# Nanobody mutations against the molybdopterin synthase catalytic subunit

The target is the molybdopterin synthase catalytic subunit from a Phycisphaerae bacterium.

Target sequence: MTIEPVIDVGLERRPVMLLTRAHSAGAGAECSFLGITRPEEHPEHGELICLEYEAHEPMAQQELRSIAEFAAERWSLLSVRLHHALGRVPVGQASVVIQVHSRHRAESFEACRWLIDELKSRVPIWKQECWERSSSWKSGVPLQTTPDSTDCQT

Starting nanobody, numbered sequentially along its chain: QVQLVESGGGLVQAGGSLRLSCAASGITSSISKMGWYRQAPGKERELVAGIIIVTGSTYYADSVKGRFTISRDNAKNTVYLQMNSLKPEDTAVYYCAANSISDGYKTYWGQGTQVTVSS

Modelled complex:
């Protein structure tokens, strides 16, 4: 009987957070990454209010699990948690969380870095910008609800 | 920065076909995925089809599986949407979209091209 790594992947309809819990047995390292919505200012549209994320959910779930399983095998990880937000993520809140546990620190650093790069390149998650004075996308693109700050506050 | 230009929309009778094109220009080396969205009047936009550049993997909304095919011409940085067996409910403005890794996962949009399917 081999000890299987704990794989926890998901799409959340809210901003994501680090999971605070007991360490995995045998873990000597944890590496965590949060992708946070930065404040930005646009000359025409004002301040960034939020980012809005959407996905082809069946394929996004499959790809998240695929890259998590690959990383767990390649670096002998004890656990991989990989979650991404859907919907609105206000400035200052996180859209992606990666938490990995390994016996030694090198594997955690390498896997965490690799996971965020793979997520950005392979997972069918799309983002749109929600600005104070409307979407900055070209005319003809349907407006996201901007500047609808009440949607970005949650 | 990436610019996207769509073409190929128009009026077609139900059962007919159209092929949409989206040419990408600018800093295209960092594009990780491209796809098509559509929005009908009074409805929210929906992702129709997409392609992951590094793997070539494609995906489709359930409503268009088997009828639409997304493909890419690597030499021209162009993505196509072949739309067959068109139905009135496919009537929408179709938008090309691209994600760039170098711009913080930013989505670039085309101007949109109208597709109208008459019954």
């Amino acid at each position: 009987m081999t000890i299987e790594p704990v794989i926890d992947v998901g799409l959340e309809r809210r901003p994501v957070m680090l999971l605070t819990r007991a360490h995995s047995a045998g873990a000597g390292a944890e590496c965590s990454f949060l992708g946070i919505t930065r404040p930005e200012e646009h000359p025409e549209h004002g301040e960034l209010i939020c980012l809005e994320y959407e996905a082809h959910e069946p394929m996004a779930q499959q790809e998240l699990r695929s890259i998590a399983e690959f990383a767990a095998e390649r670096w002998s990880l004890l656990s991989v948690r990989l979650h991404h937000a859907l919907g609105r993520v206000p400035v200052g809140q996180a859209s992606v969380v990666i938490q990995v546990h390994s016996r030694h620190r090198a594997e955690s650093f390498e896997a965490c870095r690799w996971l965020i790069d793979e997520l950005k390149s392979r997972v069918p998650i799309w983002k749109q910008e929600c600005w104070e004075r409307s979407s900055s996308w070209k005319s003809g693109v349907p407006l996201q609800t901007t500047p609808d700050s009440t949607d970005c506050q949650t | 920065q990436v610019q996207l230009v769509e073409s190929g929309g128009g009026l077609v009778q139900a059962g007919g076909s159209l092929r949409l094109s989206c040419a990408a220009s600018g800093i295209t080396s960092s594009i990780s995925k491209m796809g098509w969205y559509r929005q009908a009047p009074g409805k929210e936009r929906e992702l129709v089809a997409g392609i992951i550049i590094v793997t070539g993997s494609t995906y489709y909304a359930d409503s268009v599986k088997g009828r639409f095919t997304i493909s890419r011409d690597n030499a021209k940085n162009t993505v196509y949407l072949q739309m067959n067996s068109l139905k009135p409910e496919d009537t929408a403005v179709y938008y090309c979209a691209a994600n760039s890794i170098s711009d913080g996962y930013k989505t670039y949009w085309g101007q949109g091209t109208q597709v109208t399917v008459s019954s």

Every structure and binding effect described here is a computational prediction, not a measurement.

## Trial 1: Y59→Q

True or false: with Y59→Q, the binder is predicted to bind less well than the baseline, which is the starting design.

True, it binds less well in the model. In the binder's CDR2, Y59 lies against the target's H56, M59 and P124 and hydrogen-bonds to its W126. Glutamine keeps that bond but loses M59 and P124. The pose shifts, and the binder's R45 loses its salt bridge to the target's E54. The broad aromatic ring probably helps seat the binder.

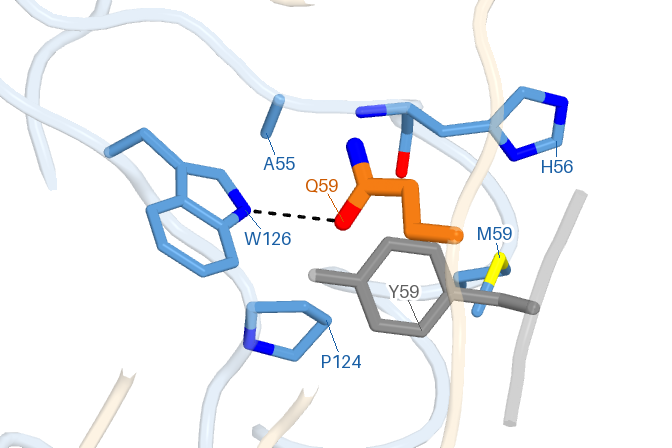
Y59→Q, with the old side chain in gray, the new one in orange and the target's H56, M59, P124 and W126 in blue. In every panel, a dashed line is a polar contact in that particular model; some don't hold up in repeat predictions, and the text doesn't count them.

## Trial 2: T107→F

What's the predicted verdict on T107→F?

Unfavourable, with weaker binding expected. T107, in CDR3, rests on the target's W126 and hydrogen-bonds to the backbone of its K127, on a strand. Phenylalanine touches both residues but has no hydroxyl, and the bond disappears. A small, neutral, polar side chain seems to suit this spot better.

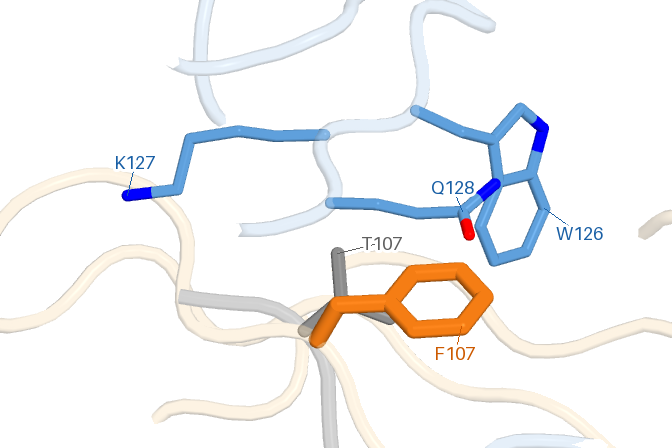
T107→F beside the target's W126, K127 and Q128.

## Trial 3: K33→W

Is the K33→W variant predicted to improve on the baseline?

No, it is a large step backward. K33, in CDR1, runs along the target's V123, P124 and W126 and hydrogen-bonds to the backbone of K120 and V123. With tryptophan, the model finds no reliable way to dock the binder. A rigid double ring probably cannot fit where the slender lysine does.

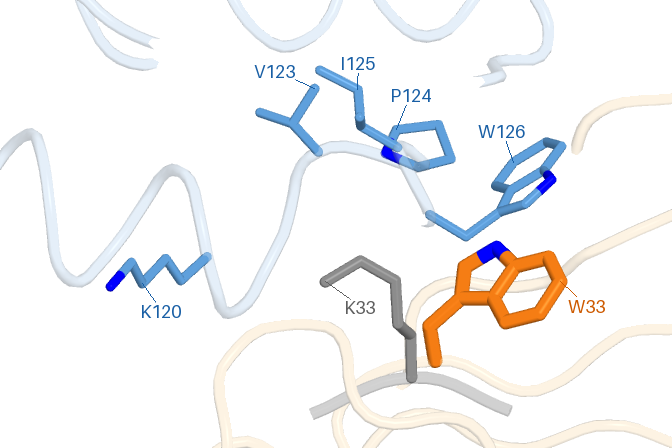
K33→W with the target's K120, V123, P124 and W126.

## Trial 4: I101→L

Relative to the baseline, is the I101→L variant predicted to be a tighter or a looser binder?

Tighter, and the mutation is carried into the baseline. In CDR3, I101 touches the target's helical residue S121, while leucine reaches K120 as well. Branching farther from the backbone may let it fit the helix more closely. The gain comes even though the binder's K33 loses its bond to the target's V123, and the binder's Y105 leaves the target's Y53.

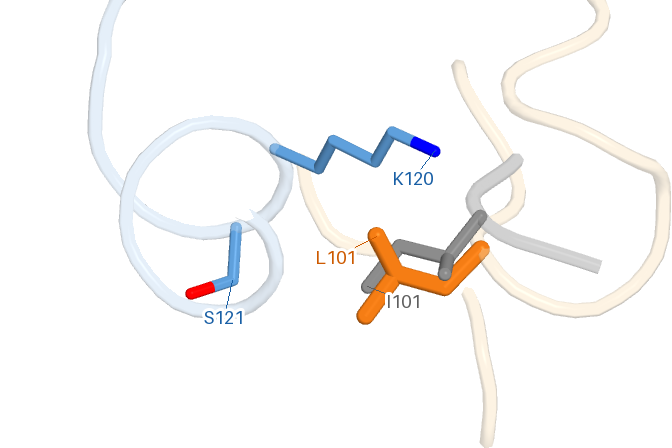
I101→L next to the target's K120 and S121.

## Trial 5: K33→R

True or false: with K33→R, the binder is expected to bind less well than the baseline.

True, and the predicted drop is large. The binder's K33 now hydrogen-bonds to the backbone of the target's K120 and leans on P124 and W126. Arginine keeps these contacts and adds backbone bonds to V123 and I125, although the binder's I52 slips off the target's P124. The contacts do not readily explain so large a loss, but keeping the positive charge is evidently not enough.

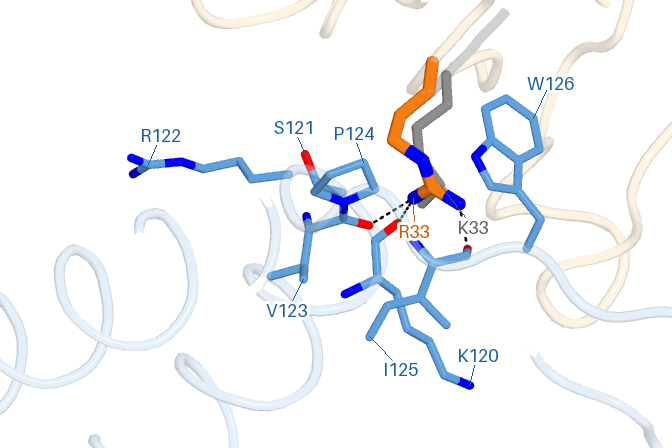
K33→R along the target's segment from K120 to W126.

## Trial 6: S32→G

What's the predicted verdict on S32→G?

Neutral. Modelled binding is about the same, and the baseline keeps serine. S32, in CDR1, hydrogen-bonds to the backbone of the target's K120 and sits against S121, whereas glycine only grazes S121. Either that bond is worth little, or a new contact between the binder's R45 and the target's W137 makes up for it.

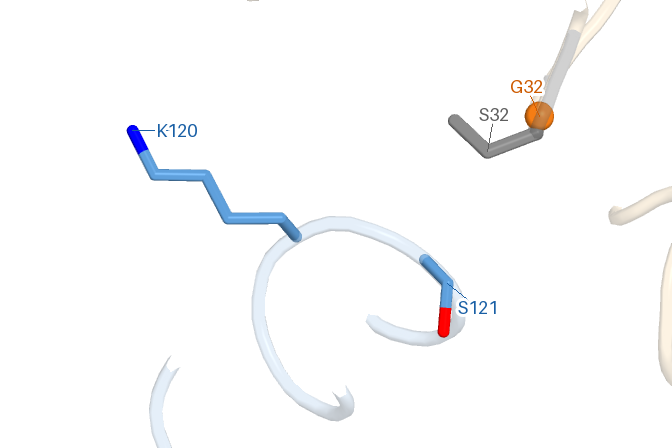
S32→G near the target's K120 and S121.

## Trial 7: I52→L

Does the model rate I52→L as an improvement on the baseline?

No, it is a large step backward. I52, in CDR2, lies against the target's R122 and P124, where a helix gives way to a loop. Leucine touches the same residues, and the binder even gains hydrogen bonds elsewhere, so the contacts leave the result unexplained. Isoleucine's particular shape may matter, either for the fit or for supporting CDR2.

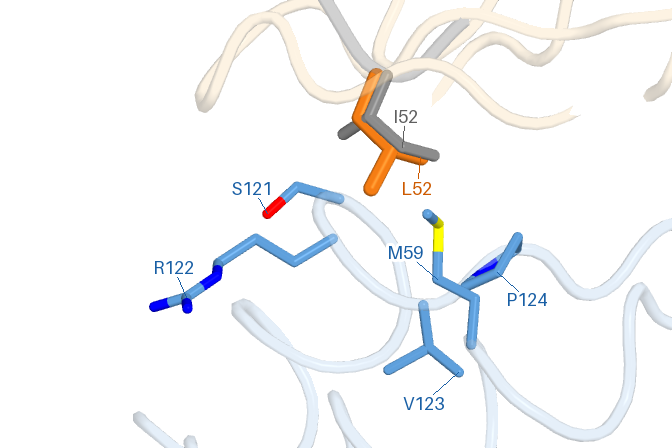
I52→L facing the target's R122 and P124.

## Trial 8: A98→N

Is A98→N expected to make the binder tighter or looser than the baseline?

Looser. At the base of CDR3, alanine and asparagine alike only brush the target's W126. The binder's K33 regains its bond to the backbone of the target's V123, so no lost contact accounts for the result. The larger, polar side chain may be harder to accommodate within the nanobody itself.

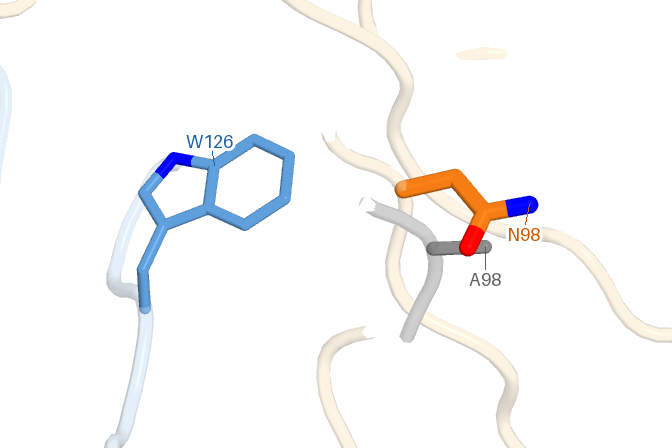
A98→N near the target's W126.

## Trial 9: A97→F

True or false: A97→F weakens predicted binding compared with the baseline.

True, the variant binds less well in the model. A97, also at the base of CDR3, sits against the target's W126, while phenylalanine makes no lasting contact with the target. W126 loses its contacts with the binder's K33 and T107 and its hydrogen bond to Y59, engaging Y37 and L47 in new ways. Alanine's small size probably leaves the room this tryptophan needs.

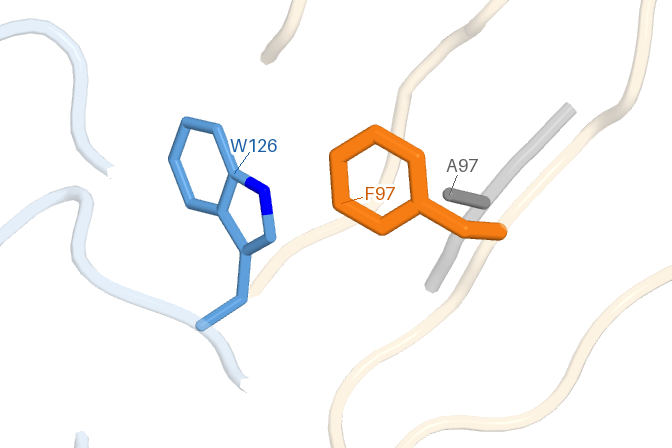
A97→F with the target's W126.

## Trial 10: I52→D

What verdict does the model give on I52→D?

Strongly unfavourable, with much weaker binding predicted. The binder's isoleucine offers a nonpolar surface to the target's R122 and P124, and with aspartate no trustworthy complex emerges. A negative charge might look attractive beside an arginine, but aspartate probably cannot replace the close hydrophobic fit against the proline.

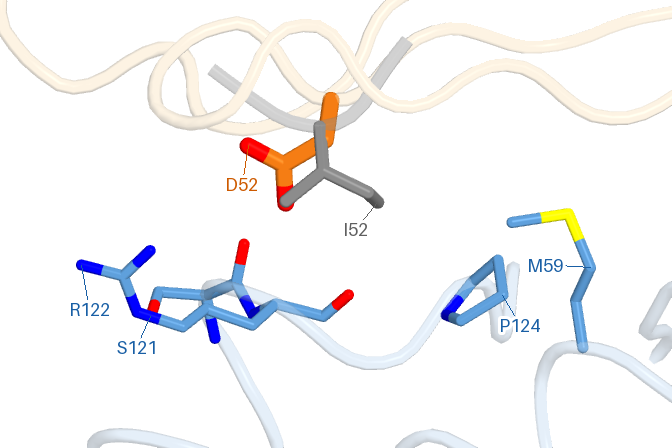
I52→D among the target's M59, R122 and P124.

## Trial 11: S32→F

Would S32→F be predicted to improve on the baseline?

No, it falls far behind. The binder's serine sits close against the target's K120 and S121, and with phenylalanine the model cannot settle on a binding mode. Since glycine is tolerated here, the likely problem is a bulky ring crowding the helix, more than the missing hydroxyl.

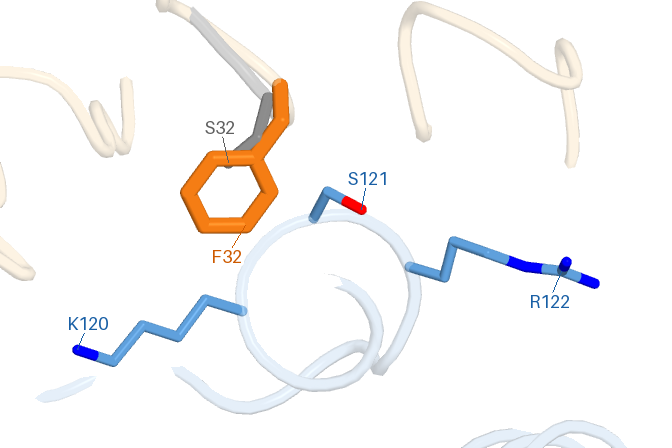
S32→F, with the variant laid onto the baseline's pose near the target's K120, S121 and R122.

## Trial 12: I52→R

Next to the baseline, is the I52→R variant a tighter or a looser binder in the model?

Far looser. The isoleucine's contacts with the target's R122 and P124 give way to an uncertain placement of the whole binder. Arginine would bring a long, positive side chain close to R122, which may add repulsion. With leucine and aspartate also faring badly, though, the common explanation is probably the loss of isoleucine's shape.

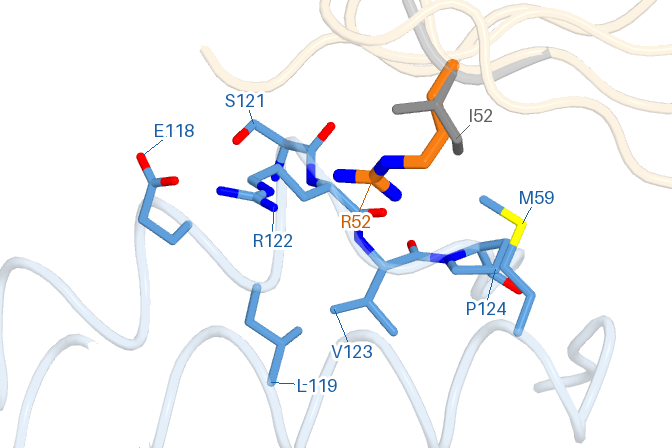
I52→R, with the variant laid onto the baseline's pose near the target's M59, R122 and P124.

## Trial 13: K33→V

True or false: with K33→V, the binder is predicted to fall short of the baseline.

True, its modelled binding is weaker. Valine still touches the target's P124 and W126 but cannot make lysine's hydrogen bond to the K120 backbone. New bonds from the binder's N99 and Y105, to the backbone of the target's I125 and K127 respectively, do not compensate. The site seems to favor lysine's combination of a slim chain and a small charged tip.

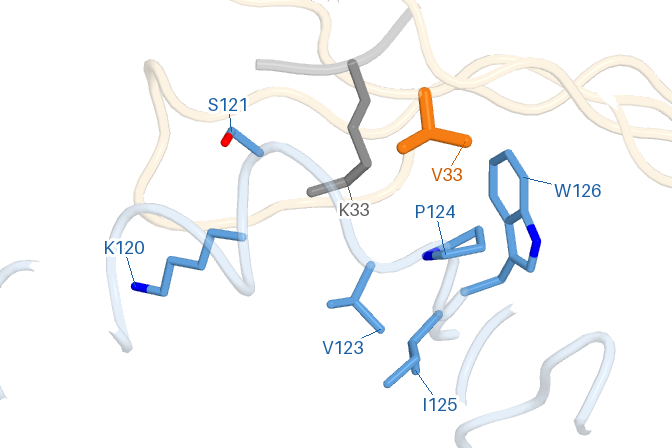
K33→V beside the target's K120, P124 and W126.

## Trial 14: Y105→W

What's the predicted verdict on Y105→W?

Strongly favourable: modelled binding improves greatly, and the mutation joins I101→L in the baseline. Y105, in CDR3, touches only the target's K120. Tryptophan spreads across Y53, H84, L119, K120 and I125 and hydrogen-bonds to the K120 backbone. Its larger ring probably fills a mostly hydrophobic hollow between helix and strands, with the ring NH supplying the bond. Meanwhile, the binder's K33 moves its backbone bond from the target's K120 to I125.

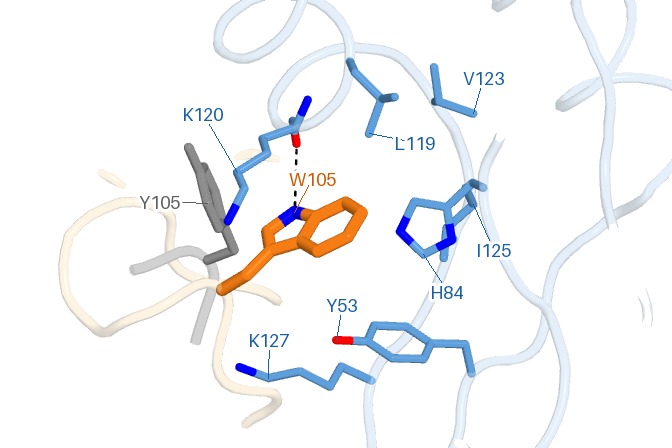
Y105→W among the target's Y53, H84, L119, K120 and I125.

## Trial 15: Y59→Q

With W105 now in the baseline, is Y59→Q predicted to be an improvement?

No, it is a large step backward. Glutamine again keeps the hydrogen bond to the target's W126 and the contact with H56, while giving up M59 and P124. The pose shifts, and the binder's framework residue Y37 loses its hold on the target's E54. The better CDR3 apparently cannot stand in for the ring at position 59.

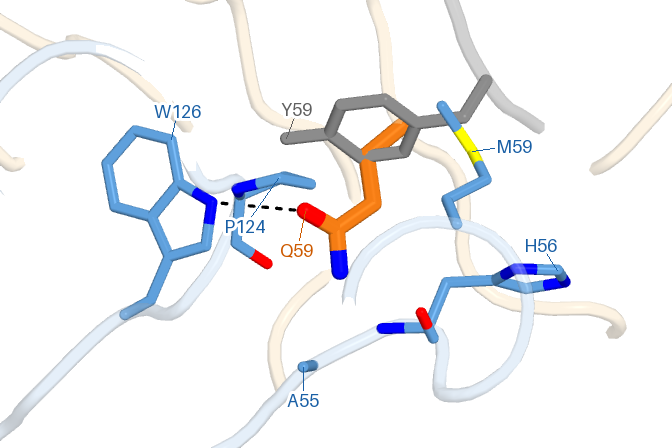
Y59→Q in the W105 design, with the target's H56, M59, P124 and W126.

## Trial 16: T107→D

Relative to the baseline, is T107→D predicted to give tighter or looser binding?

Much looser. Like threonine, aspartate touches the target's W126 and bonds to the K127 backbone, so that bond alone is not enough. Elsewhere, contacts rearrange: the binder's W105 leaves the target's Y53, and K33 switches its bond from the target's I125 back to K120. Partly burying a charge beside W126 may be costly, which would fit a preference for a small, neutral residue.

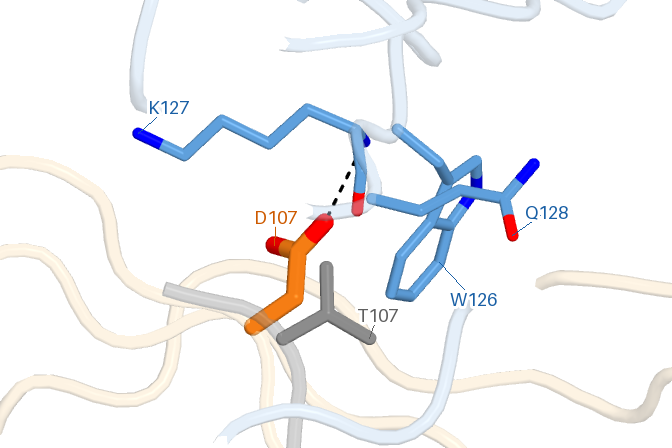
T107→D beside the target's W126, K127 and Q128.

## Trial 17: K33→V

True or false: in the baseline that carries W105, K33→V lowers predicted binding.

True, and by a wide margin. Here the binder's lysine lies along the target's P124, I125 and W126 and hydrogen-bonds to the I125 backbone. Valine lacks both the reach and the polar tip, and this time the model gives no dependable complex. The cost of a mutation can evidently depend on the rest of the design.

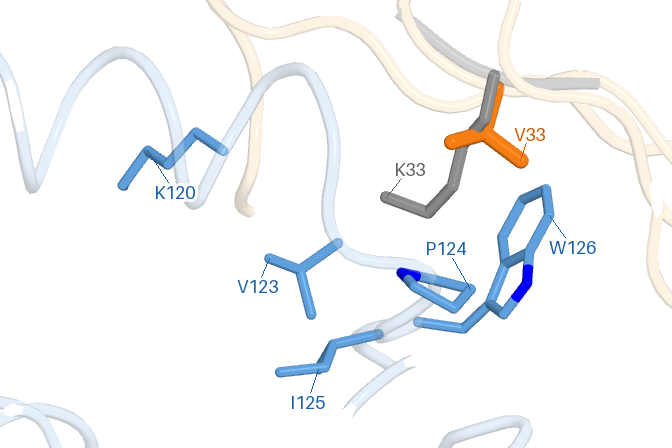
K33→V, with the variant laid onto the baseline's pose near the target's P124, I125 and W126.

## Trial 18: Y59→S

What's the model's verdict on Y59→S?

Strongly unfavourable, with far weaker binding expected. Serine only skims the target's M59 and W126, losing tyrosine's hydrogen bond and its contacts with H56 and P124. The pose shifts, pulling the binder's Y37 off the target's E54 and bringing the binder's E44 near the like-charged E52 of the target. A hydroxyl seems of little use without the ring that positions it.

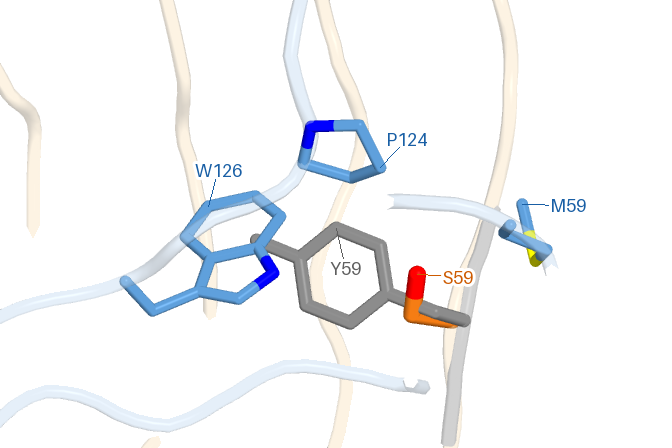
Y59→S, with the old binder laid onto the new pose near the target's M59, P124 and W126.

## The final design

The best design carries I101→L and Y105→W. It is predicted to bind far better than the starting nanobody, and its interface is modelled with confidence.

Final sequence: QVQLVESGGGLVQAGGSLRLSCAASGITSSISKMGWYRQAPGKERELVAGIIIVTGSTYYADSVKGRFTISRDNAKNTVYLQMNSLKPEDTAVYYCAANSLSDGWKTYWGQGTQVTVSS

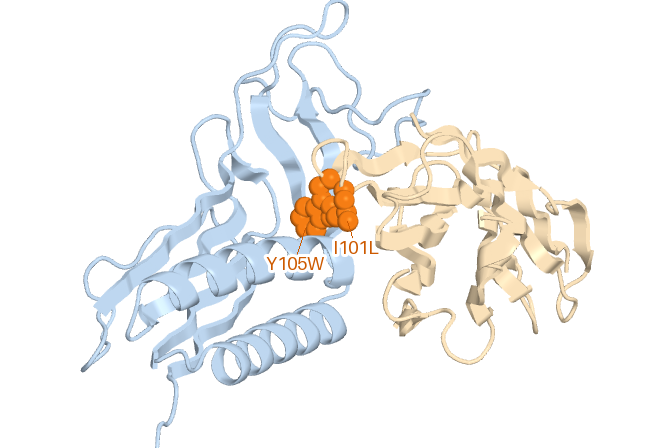
The whole final complex, with the target in pale blue, the binder in pale orange and the mutated side chains L101 and W105 as orange spheres.

## What this target wants from a binder

The predictions favor a binder that covers the target from L119 to Q128 and surrounds its W126. In CDR3, they favor tryptophan at 105, reaching the target's Y53, H84, L119 and I125, and leucine at 101, against its K120 and S121.

They also favor keeping the binder's K33 to bond to the target's backbone, I52 to fit against R122 and P124, and Y59 to span H56, M59 and P124 while bonding to W126. Position 107 does best with small, neutral threonine. Every replacement tried at these positions weakens predicted binding, even the conservative K33→R and I52→L. The framework's Y37, R45 and W109 also touch the target, but their importance is untested.

The binder's positions 32, 97 and 98 do best kept small, with serine or glycine at 32 and alanine at the other two. The predictions argue against bulky rings at 32, 33, 97 and 107, against charge at 52 and aspartate at 107, and against assuming that extra hydrogen bonds make a better design.